# Fitting a nanobody to a Pantoea Mrr domain protein

This site posed a mixed chemical problem: a helix carrying aromatic and charged side chains lay beside a strand rich in charges. A binder had to cover the nonpolar surface without stripping water from polar groups that it could not pair with.

The target was a restriction endonuclease type IV Mrr domain-containing protein from Pantoea, possibly one domain of it: MNSSDQAVISATSFTQAATLLEQSSRAHVQLSWNISGDEFFRLVNLVKQGSEMSIEKEEDVFWLTQK

The starting binder was a 126-residue nanobody: QVQLVESGGGLVQAGGSLRLSCAASGRTSSIYEVGWFRQAPGKEREIVGAINWSGGSTYYADSVRGRVTISRDYAQNTVYLQMNSLKPEDTAVYYCAAVINENGGNEKRMKLDLYWGQGTQVTVSS

A model of the two together, with the target as the first chain:
Amino acid sequence: MNSSDQAVISATSFTQAATLLEQSSRAHVQLSWNISGDEFFRLVNLVKQGSEMSIEKEEDVFWLTQK
Amino acid sequence: QVQLVESGGGLVQAGGSLRLSCAASGRTSSIYEVGWFRQAPGKEREIVGAINWSGGSTYYADSVRGRVTISRDYAQNTVYLQMNSLKPEDTAVYYCAAVINENGGNEKRMKLDLYWGQGTQVTVSS
Repeated sequence: MNSSDQAVISATSFTQAATLLEQSSRAHVQLSWNISGDEFFRLVNLVKQGSEMSIEKEEDVFWLTQK
Repeated sequence: QVQLVESGGGLVQAGGSLRLSCAASGRTSSIYEVGWFRQAPGKEREIVGAINWSGGSTYYADSVRGRVTISRDYAQNTVYLQMNSLKPEDTAVYYCAAVINENGGNEKRMKLDLYWGQGTQVTVSS
């Protein structure tokens, strides 16, 4: 295991992702479901409101990451 | 930075039609997706629909399905919301929102953020 490992959590639904954001410790969260258009905007907005997280897309995978 | 200005709102009779515009300016080359939202008094803001900027695919909320169409004009950096068969319950302030790639045009690694317009009032009278 790498010495810089962050907990990597796979969220499989909007509800799980939203819950992890509210409980956010320092996890690096992979968004692993077919995100609908409505869910996408809600996620970006929720992350924006939190101010300590960002949403990123890398190689066709969406992530929630701590700033 | 991206600025969004909605226009086209007003008073319309039930059964009527209205076209809203969302004009984007600033760093418009970074736009990833644009959505239309609405908020009626005392209610939470809800999505109406969205359009993916590059691909043009669209999504519509069930509450408006069949009555609205979202389209875009690349040359003018503008997104339209065409609303038909309007009902009093469509009365709301309508907002556009843009999801922006803060890493410019870097599609391999995107950092997404959200910007909102100021809103335009739509009032549907019976």

Nothing was measured at the bench; every structure and every outcome was a computed prediction. Numbering runs sequentially along each chain, not by an antibody scheme. Each step changed the best binder so far, called the parent.

## Step 1: L112Q

Binder Leu112, in CDR3, rested against target Phe40 and Phe62 and shared a backbone hydrogen bond with Ile55. L112Q was predicted to render the binder far less potent than the parent. No reliable bound arrangement emerged, probably because a polar amide suited this aromatic patch poorly. Leucine stayed.

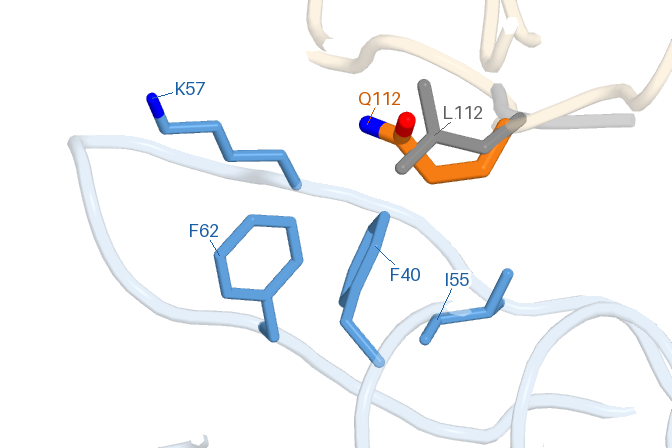
L112Q, with the old side chain gray, the new one orange, and target Phe40, Ile55, Lys57 and Phe62 blue. Dashes in these pictures mark polar contacts in a single prediction; the description keeps to bonds found in a majority of the models.

## Step 2: K108R

Binder Lys108, in CDR3, only grazed target Lys57, Glu58 and Glu59. With K108R, the binder likely ranked alongside the parent, which was retained. Arg108 formed a backbone hydrogen bond with target Glu59, a contact that did not use its side chain.

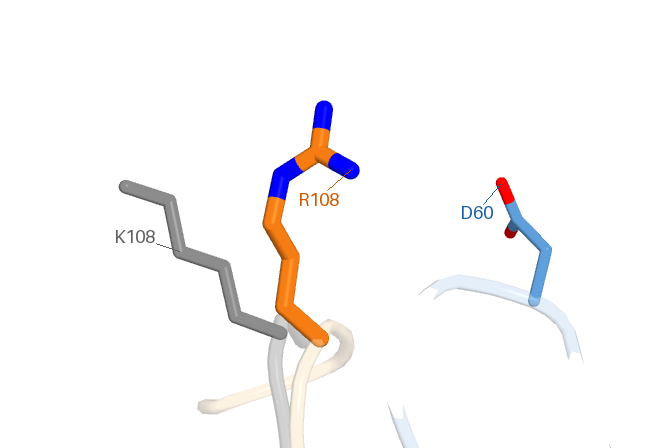
K108R beside target Asp60.

## Step 3: E33S/L112F

Binder Glu33, in CDR1, lay against target Phe40 and Phe41, while Leu112 touched target Phe40, Phe62 and the Ile55 backbone. Under E33S/L112F, the predicted interaction was favoured, and this variant became the parent.

Ser33 only brushed the two rings. Phe112 kept leucine's contacts and spread along target Ile55, Glu56 and Lys57, and binder Arg109 reached target Glu58. Both fuller packing and removal of a charge from an aromatic surface could have helped, but this step did not separate them.

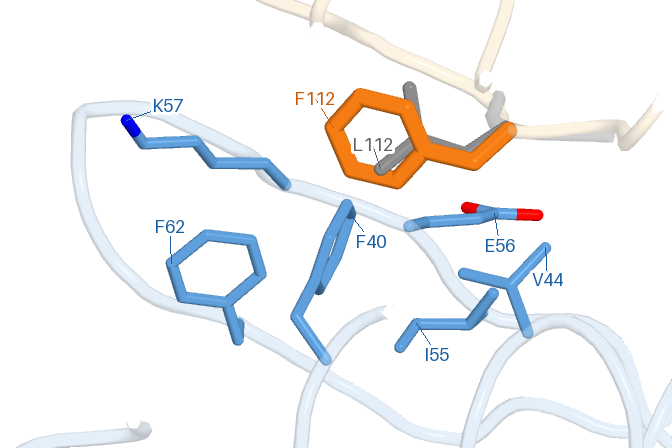
L112F among target Phe40, Val44, Ile55, Glu56, Lys57 and Phe62.

## Step 4: M110Q/L114W

In CDR3, binder Met110 met target Lys57 through packing and a backbone hydrogen bond, and Leu114 touched target Phe41 and Asn45. Modelled binding of M110Q/L114W showed a loss, so the parent stood.

Gln110 preserved methionine's contacts, but Trp114 settled on target Phe40, Val44 and Met53. The binder shifted, gaining contacts at target Gly37 while its Tyr32 left target Phe40 and Lys57. The bulky indole may have forced this move, though neither change was tested alone.

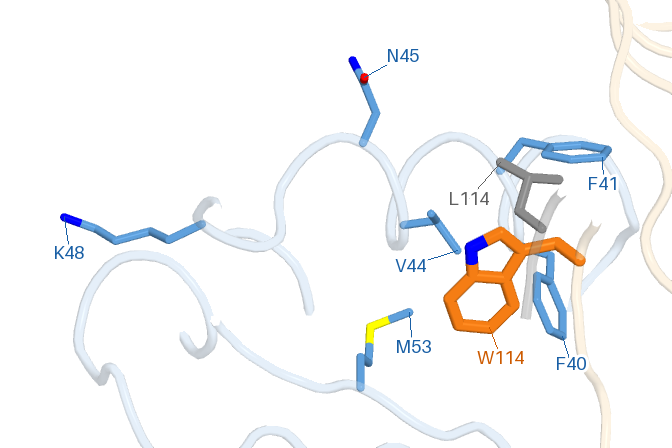
L114W with target Phe40, Phe41, Val44, Asn45, Lys48 and Met53.

## Step 5: V99M

Binder Val99, in CDR3, sat against Phe40, Phe41 and Val44 of the target helix. V99M was expected to make binding less potent and was dropped. Met99 kept both rings but lost Val44, and the binder moved, pulling its Phe112 off target Glu56 and Lys57. Despite new framework contacts, the longer side chain apparently disturbed a close fit.

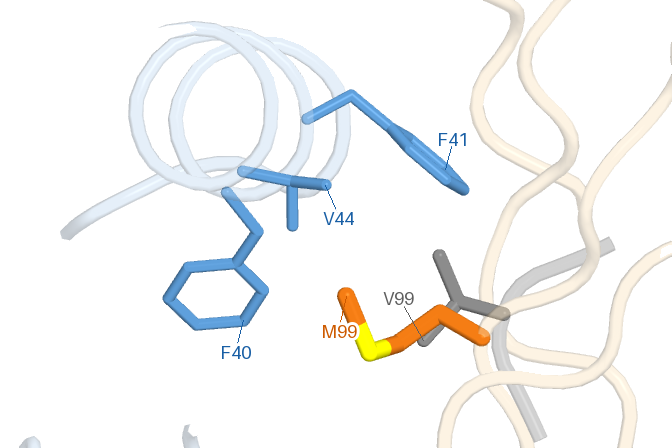
V99M against target Phe40, Phe41 and Val44.

## Step 6: Y59T/L114K

Binder Tyr59, in CDR2, leaned on target Asp38, and Leu114 on target Phe41 and Asn45. With Y59T/L114K, the binder likely ranked far below the parent, and neither change was kept. The complex could not be modelled with confidence. A lysine near target Phe41 and the positive Lys48 was a plausible cause, but Thr59 could have contributed.

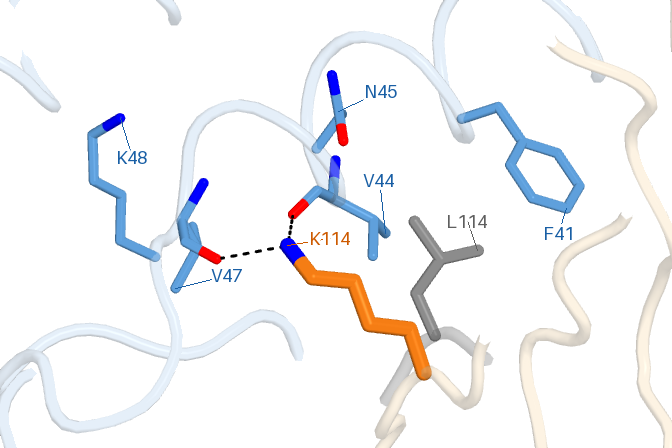
L114K with target Phe41, Val44, Asn45, Val47 and Lys48.

## Step 7: Y59E

Binder Tyr59, still against target Asp38, was now changed alone. Under Y59E, the computed interaction was favoured, giving a new parent. Binder Glu59 hydrogen-bonded to the backbone of target Gly37. The first turn of a helix exposes backbone NH groups, which may explain why a carboxylate suited this spot despite the nearby aspartate.

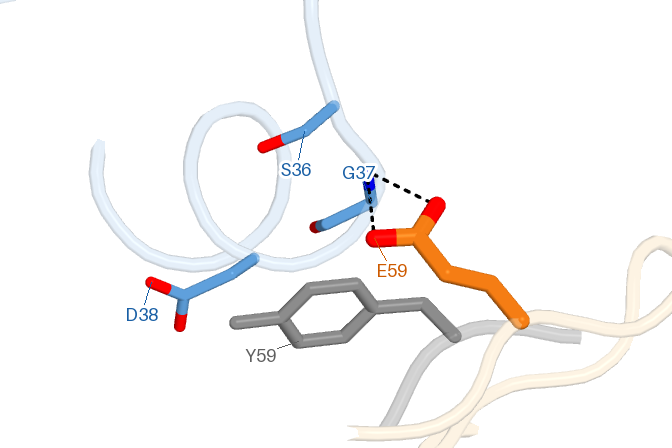
Y59E near target Ser36, Gly37 and Asp38.

## Step 8: G35V

Binder Gly35, in CDR1, made only glancing contact with target Phe41. For G35V, predicted binding showed a large loss, and glycine stayed. Binder Val35 and Trp116 both pressed on Phe41, but Leu114 lost a backbone hydrogen bond to target Lys48. Glycine probably left room that the ring needed, so added contact did not mean better fit.

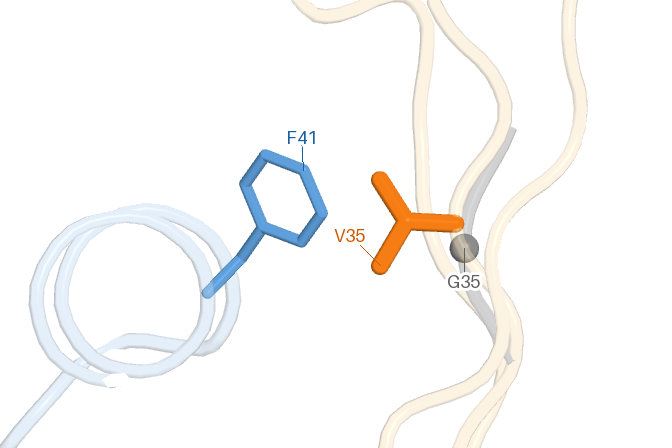
G35V beside target Phe41.

## Step 9: F112I

Binder Phe112 spanned target Phe40, Val44, Ile55, Glu56, Lys57 and Phe62. F112I was predicted to leave the binder far less potent and was discarded. Ile112 kept the backbone bond but touched only Val44 and Ile55, and binder Lys111 came off target Ser54 and Glu56. The smaller, β-branched side chain seemed unable to reach the target's rings.

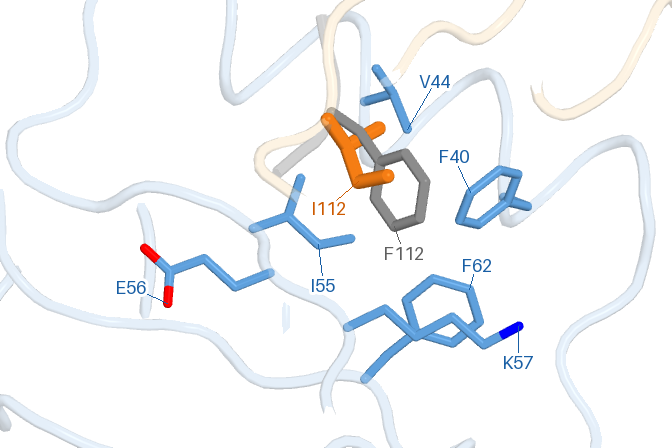
F112I among target Phe40, Val44, Ile55, Glu56, Lys57 and Phe62.

## Step 10: G55S/F112L

Binder Gly55, in CDR2, had no consistent target contact, whereas Phe112 bridged the target's helix and strands. With G55S/F112L, the binder likely ranked below the parent, which was retained.

Ser55 also found no steady partner. Leu112 held target Phe40, Phe62 and the Ile55 backbone bond but gave up the wider packing. That smaller footprint was the likelier cause, although an indirect effect of Ser55 remained possible.

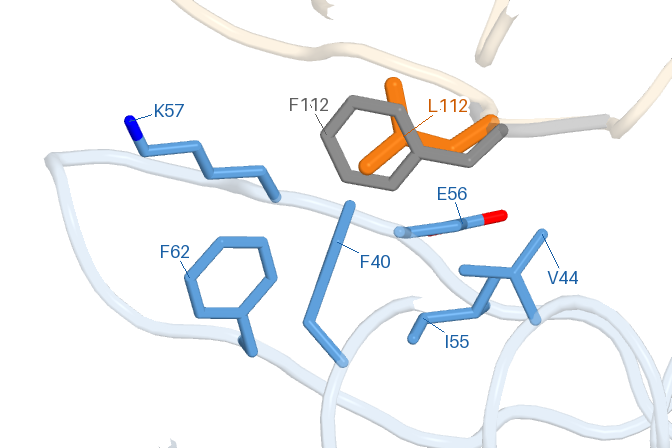
F112L with target Phe40, Val44, Ile55, Glu56, Lys57 and Phe62.

## Step 11: G35Q/F112L

Binder Gly35 skimmed target Phe41, and Phe112 covered the patch around target Phe40 and Phe62. Under G35Q/F112L, the predicted interaction was strongly disfavoured, and the parent stood. No dependable placement was found. Since the other leucine variant in step 10 had lost less, crowding of Phe41 by a polar glutamine probably added to the damage.

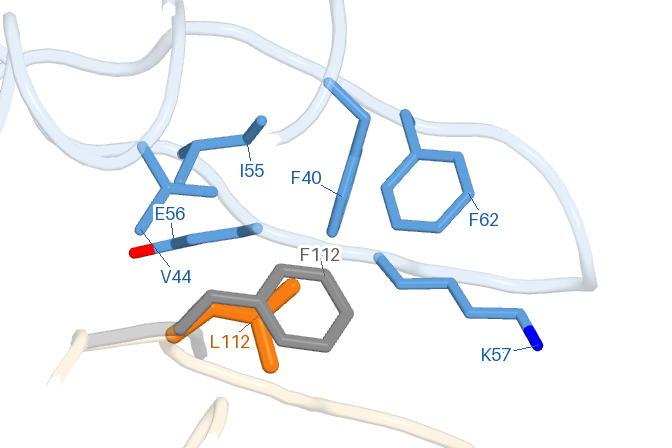
F112L amid target Phe40, Val44, Ile55, Glu56, Lys57 and Phe62.

## Step 12: S33D/G35L

Binder Ser33 lightly touched target Phe40 and Phe41, and Gly35 just reached the latter. Computed binding of S33D/G35L showed a loss, so both changes were dropped.

Asp33 grazed only Phe40, Leu35 pressed on Phe41, and contacts appeared elsewhere with target Gly37, Asp38 and Lys48. Filling the space beside Phe41 or returning a charge near the rings may have been costly. The contacts did not explain why this pair lost less than G35V.

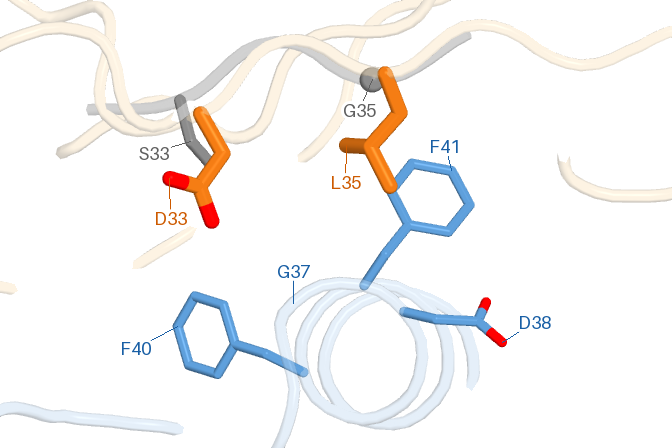
S33D and G35L with target Gly37, Asp38, Phe40 and Phe41.

## Step 13: L114I

Binder Leu114 touched target Phe41 and Asn45, with a backbone hydrogen bond to Lys48. L114I was predicted to render the binder more potent and was carried forward. Ile114 kept those contacts and added packing against Val44 and Lys48, while binder Trp116 settled against target Asn45. Branching nearer the backbone apparently matched this helix face better.

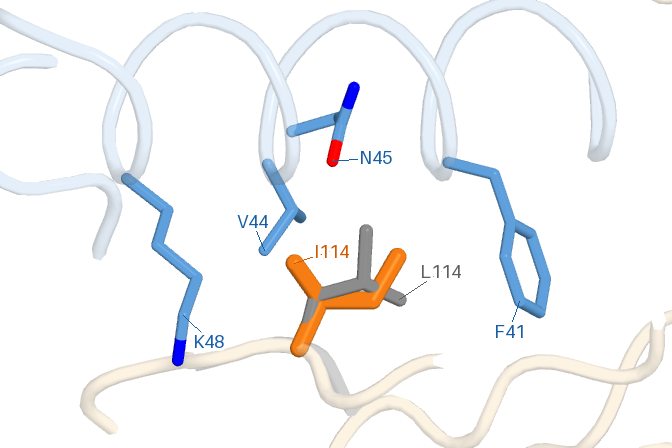
L114I against target Phe41, Val44, Asn45 and Lys48.

## Step 14: I114Y

Binder Ile114 lay across target Phe41, Val44, Asn45 and Lys48. With I114Y, the binder likely ranked far below the parent, so isoleucine stayed. Tyr114 lost Lys48 entirely, and binder Trp116 lost both its packing and its hydrogen bond with target Asn45. The ring was probably too bulky, in line with the tryptophan variant of step 4.

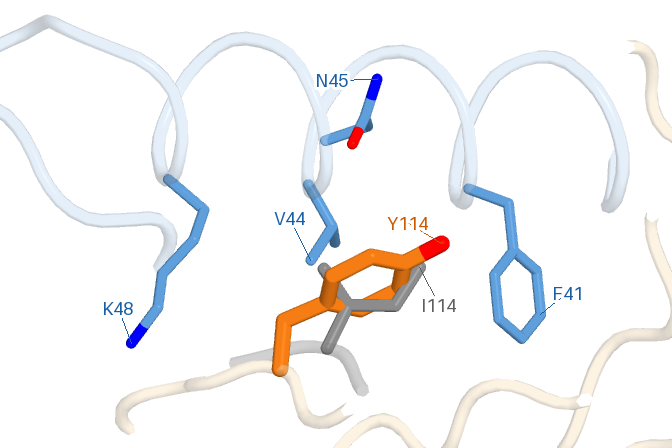
I114Y against target Phe41, Val44, Asn45 and Lys48.

## Step 15: K108G

In this parent, binder Lys108 shared a backbone hydrogen bond with target Glu59. Under K108G, the modelled interaction was essentially unaffected, and the parent was kept. Gly108 merely brushed target Lys57, suggesting that both the side chain and this bond were dispensable.

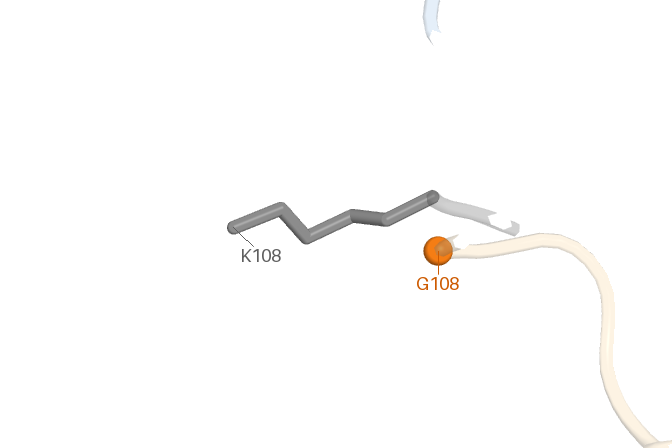
K108G, with no target residue near enough to draw.

## Step 16: K111T

Binder Lys111, in CDR3, lay over target Ser54 and Glu56. Predicted binding of K111T came out roughly at parity with the parent, which stood. Thr111 touched only Glu56, so neither the lysine's reach nor its charge seemed to contribute much.

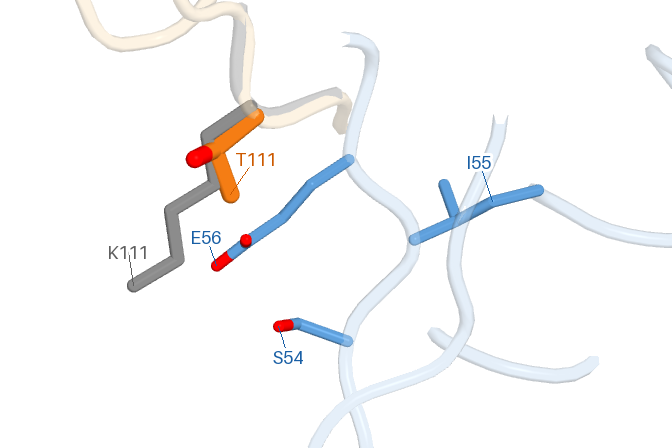
K111T beside target Ser54, Ile55 and Glu56.

## Step 17: K108V

Binder Lys108, backbone-bonded to target Glu59, was changed again. K108V was expected to leave the binder about equally potent and was not adopted. Val108 only skimmed target Lys57, Glu58 and Glu59. The similar showing of lysine, arginine, glycine and valine pointed to a peripheral position.

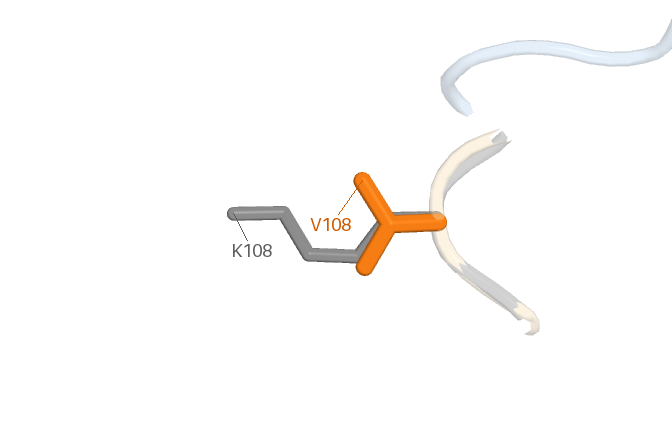
K108V, with no target residue within drawing distance.

## Step 18: I114D

Binder Ile114 covered target Phe41, Val44, Asn45 and Lys48. With I114D, the binder likely ranked below the parent, and isoleucine was retained. Asp114 gained a salt bridge to Lys48 and a hydrogen bond to Asn45 but left Phe41, and binder Trp116 lost its hold on Asn45. The polar bonds probably repaid only part of the lost packing.

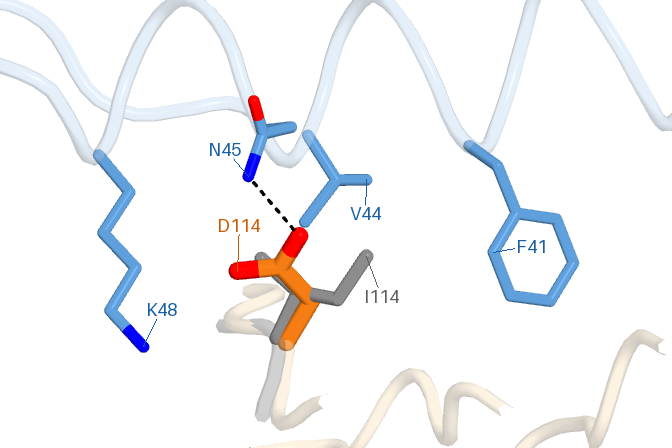
I114D against target Phe41, Val44, Asn45 and Lys48.

## What this target wants from a binder

The best design came from step 13 and carried E33S/Y59E/L112F/L114I. Its complex was modelled with confidence, and its predicted binding ranked far above that of the start.

Final sequence: QVQLVESGGGLVQAGGSLRLSCAASGRTSSIYSVGWFRQAPGKEREIVGAINWSGGSTEYADSVRGRVTISRDYAQNTVYLQMNSLKPEDTAVYYCAAVINENGGNEKRMKFDIYWGQGTQVTVSS

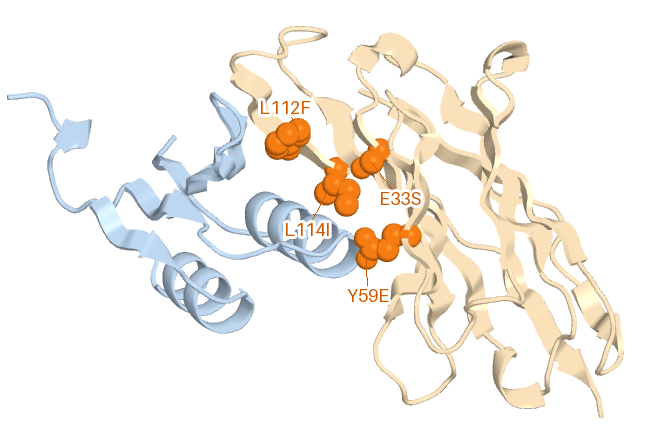
The whole final complex, with the target pale blue, the binder pale orange and side chains that differ from the start as orange spheres.

The predictions favoured a closely fitted hydrophobic core in CDR3. Binder position 112 did best with phenylalanine, which reached target Phe40 and Phe62 and lay along the strand, where the backbones of binder residues 110 and 112 paired with target Lys57 and Ile55. Against the helix, compact branched side chains were preferred: valine at binder position 99 and isoleucine at 114.

Around that core, the models favoured room for target Phe41, left by binder Gly35, and a glutamate at binder position 59 to meet the start of the helix. Binder Ser33 was compatible with this fit, though its own contribution was never isolated. Binder positions 108 and 111 tolerated the changes tried.

The predictions argued against filling binder position 35, lengthening 99, making 112 smaller or polar, and placing a large ring or a charge at 114. New contacts, even a salt bridge, did not improve predicted binding when they came at the expense of the fit around target Phe40 and Phe41.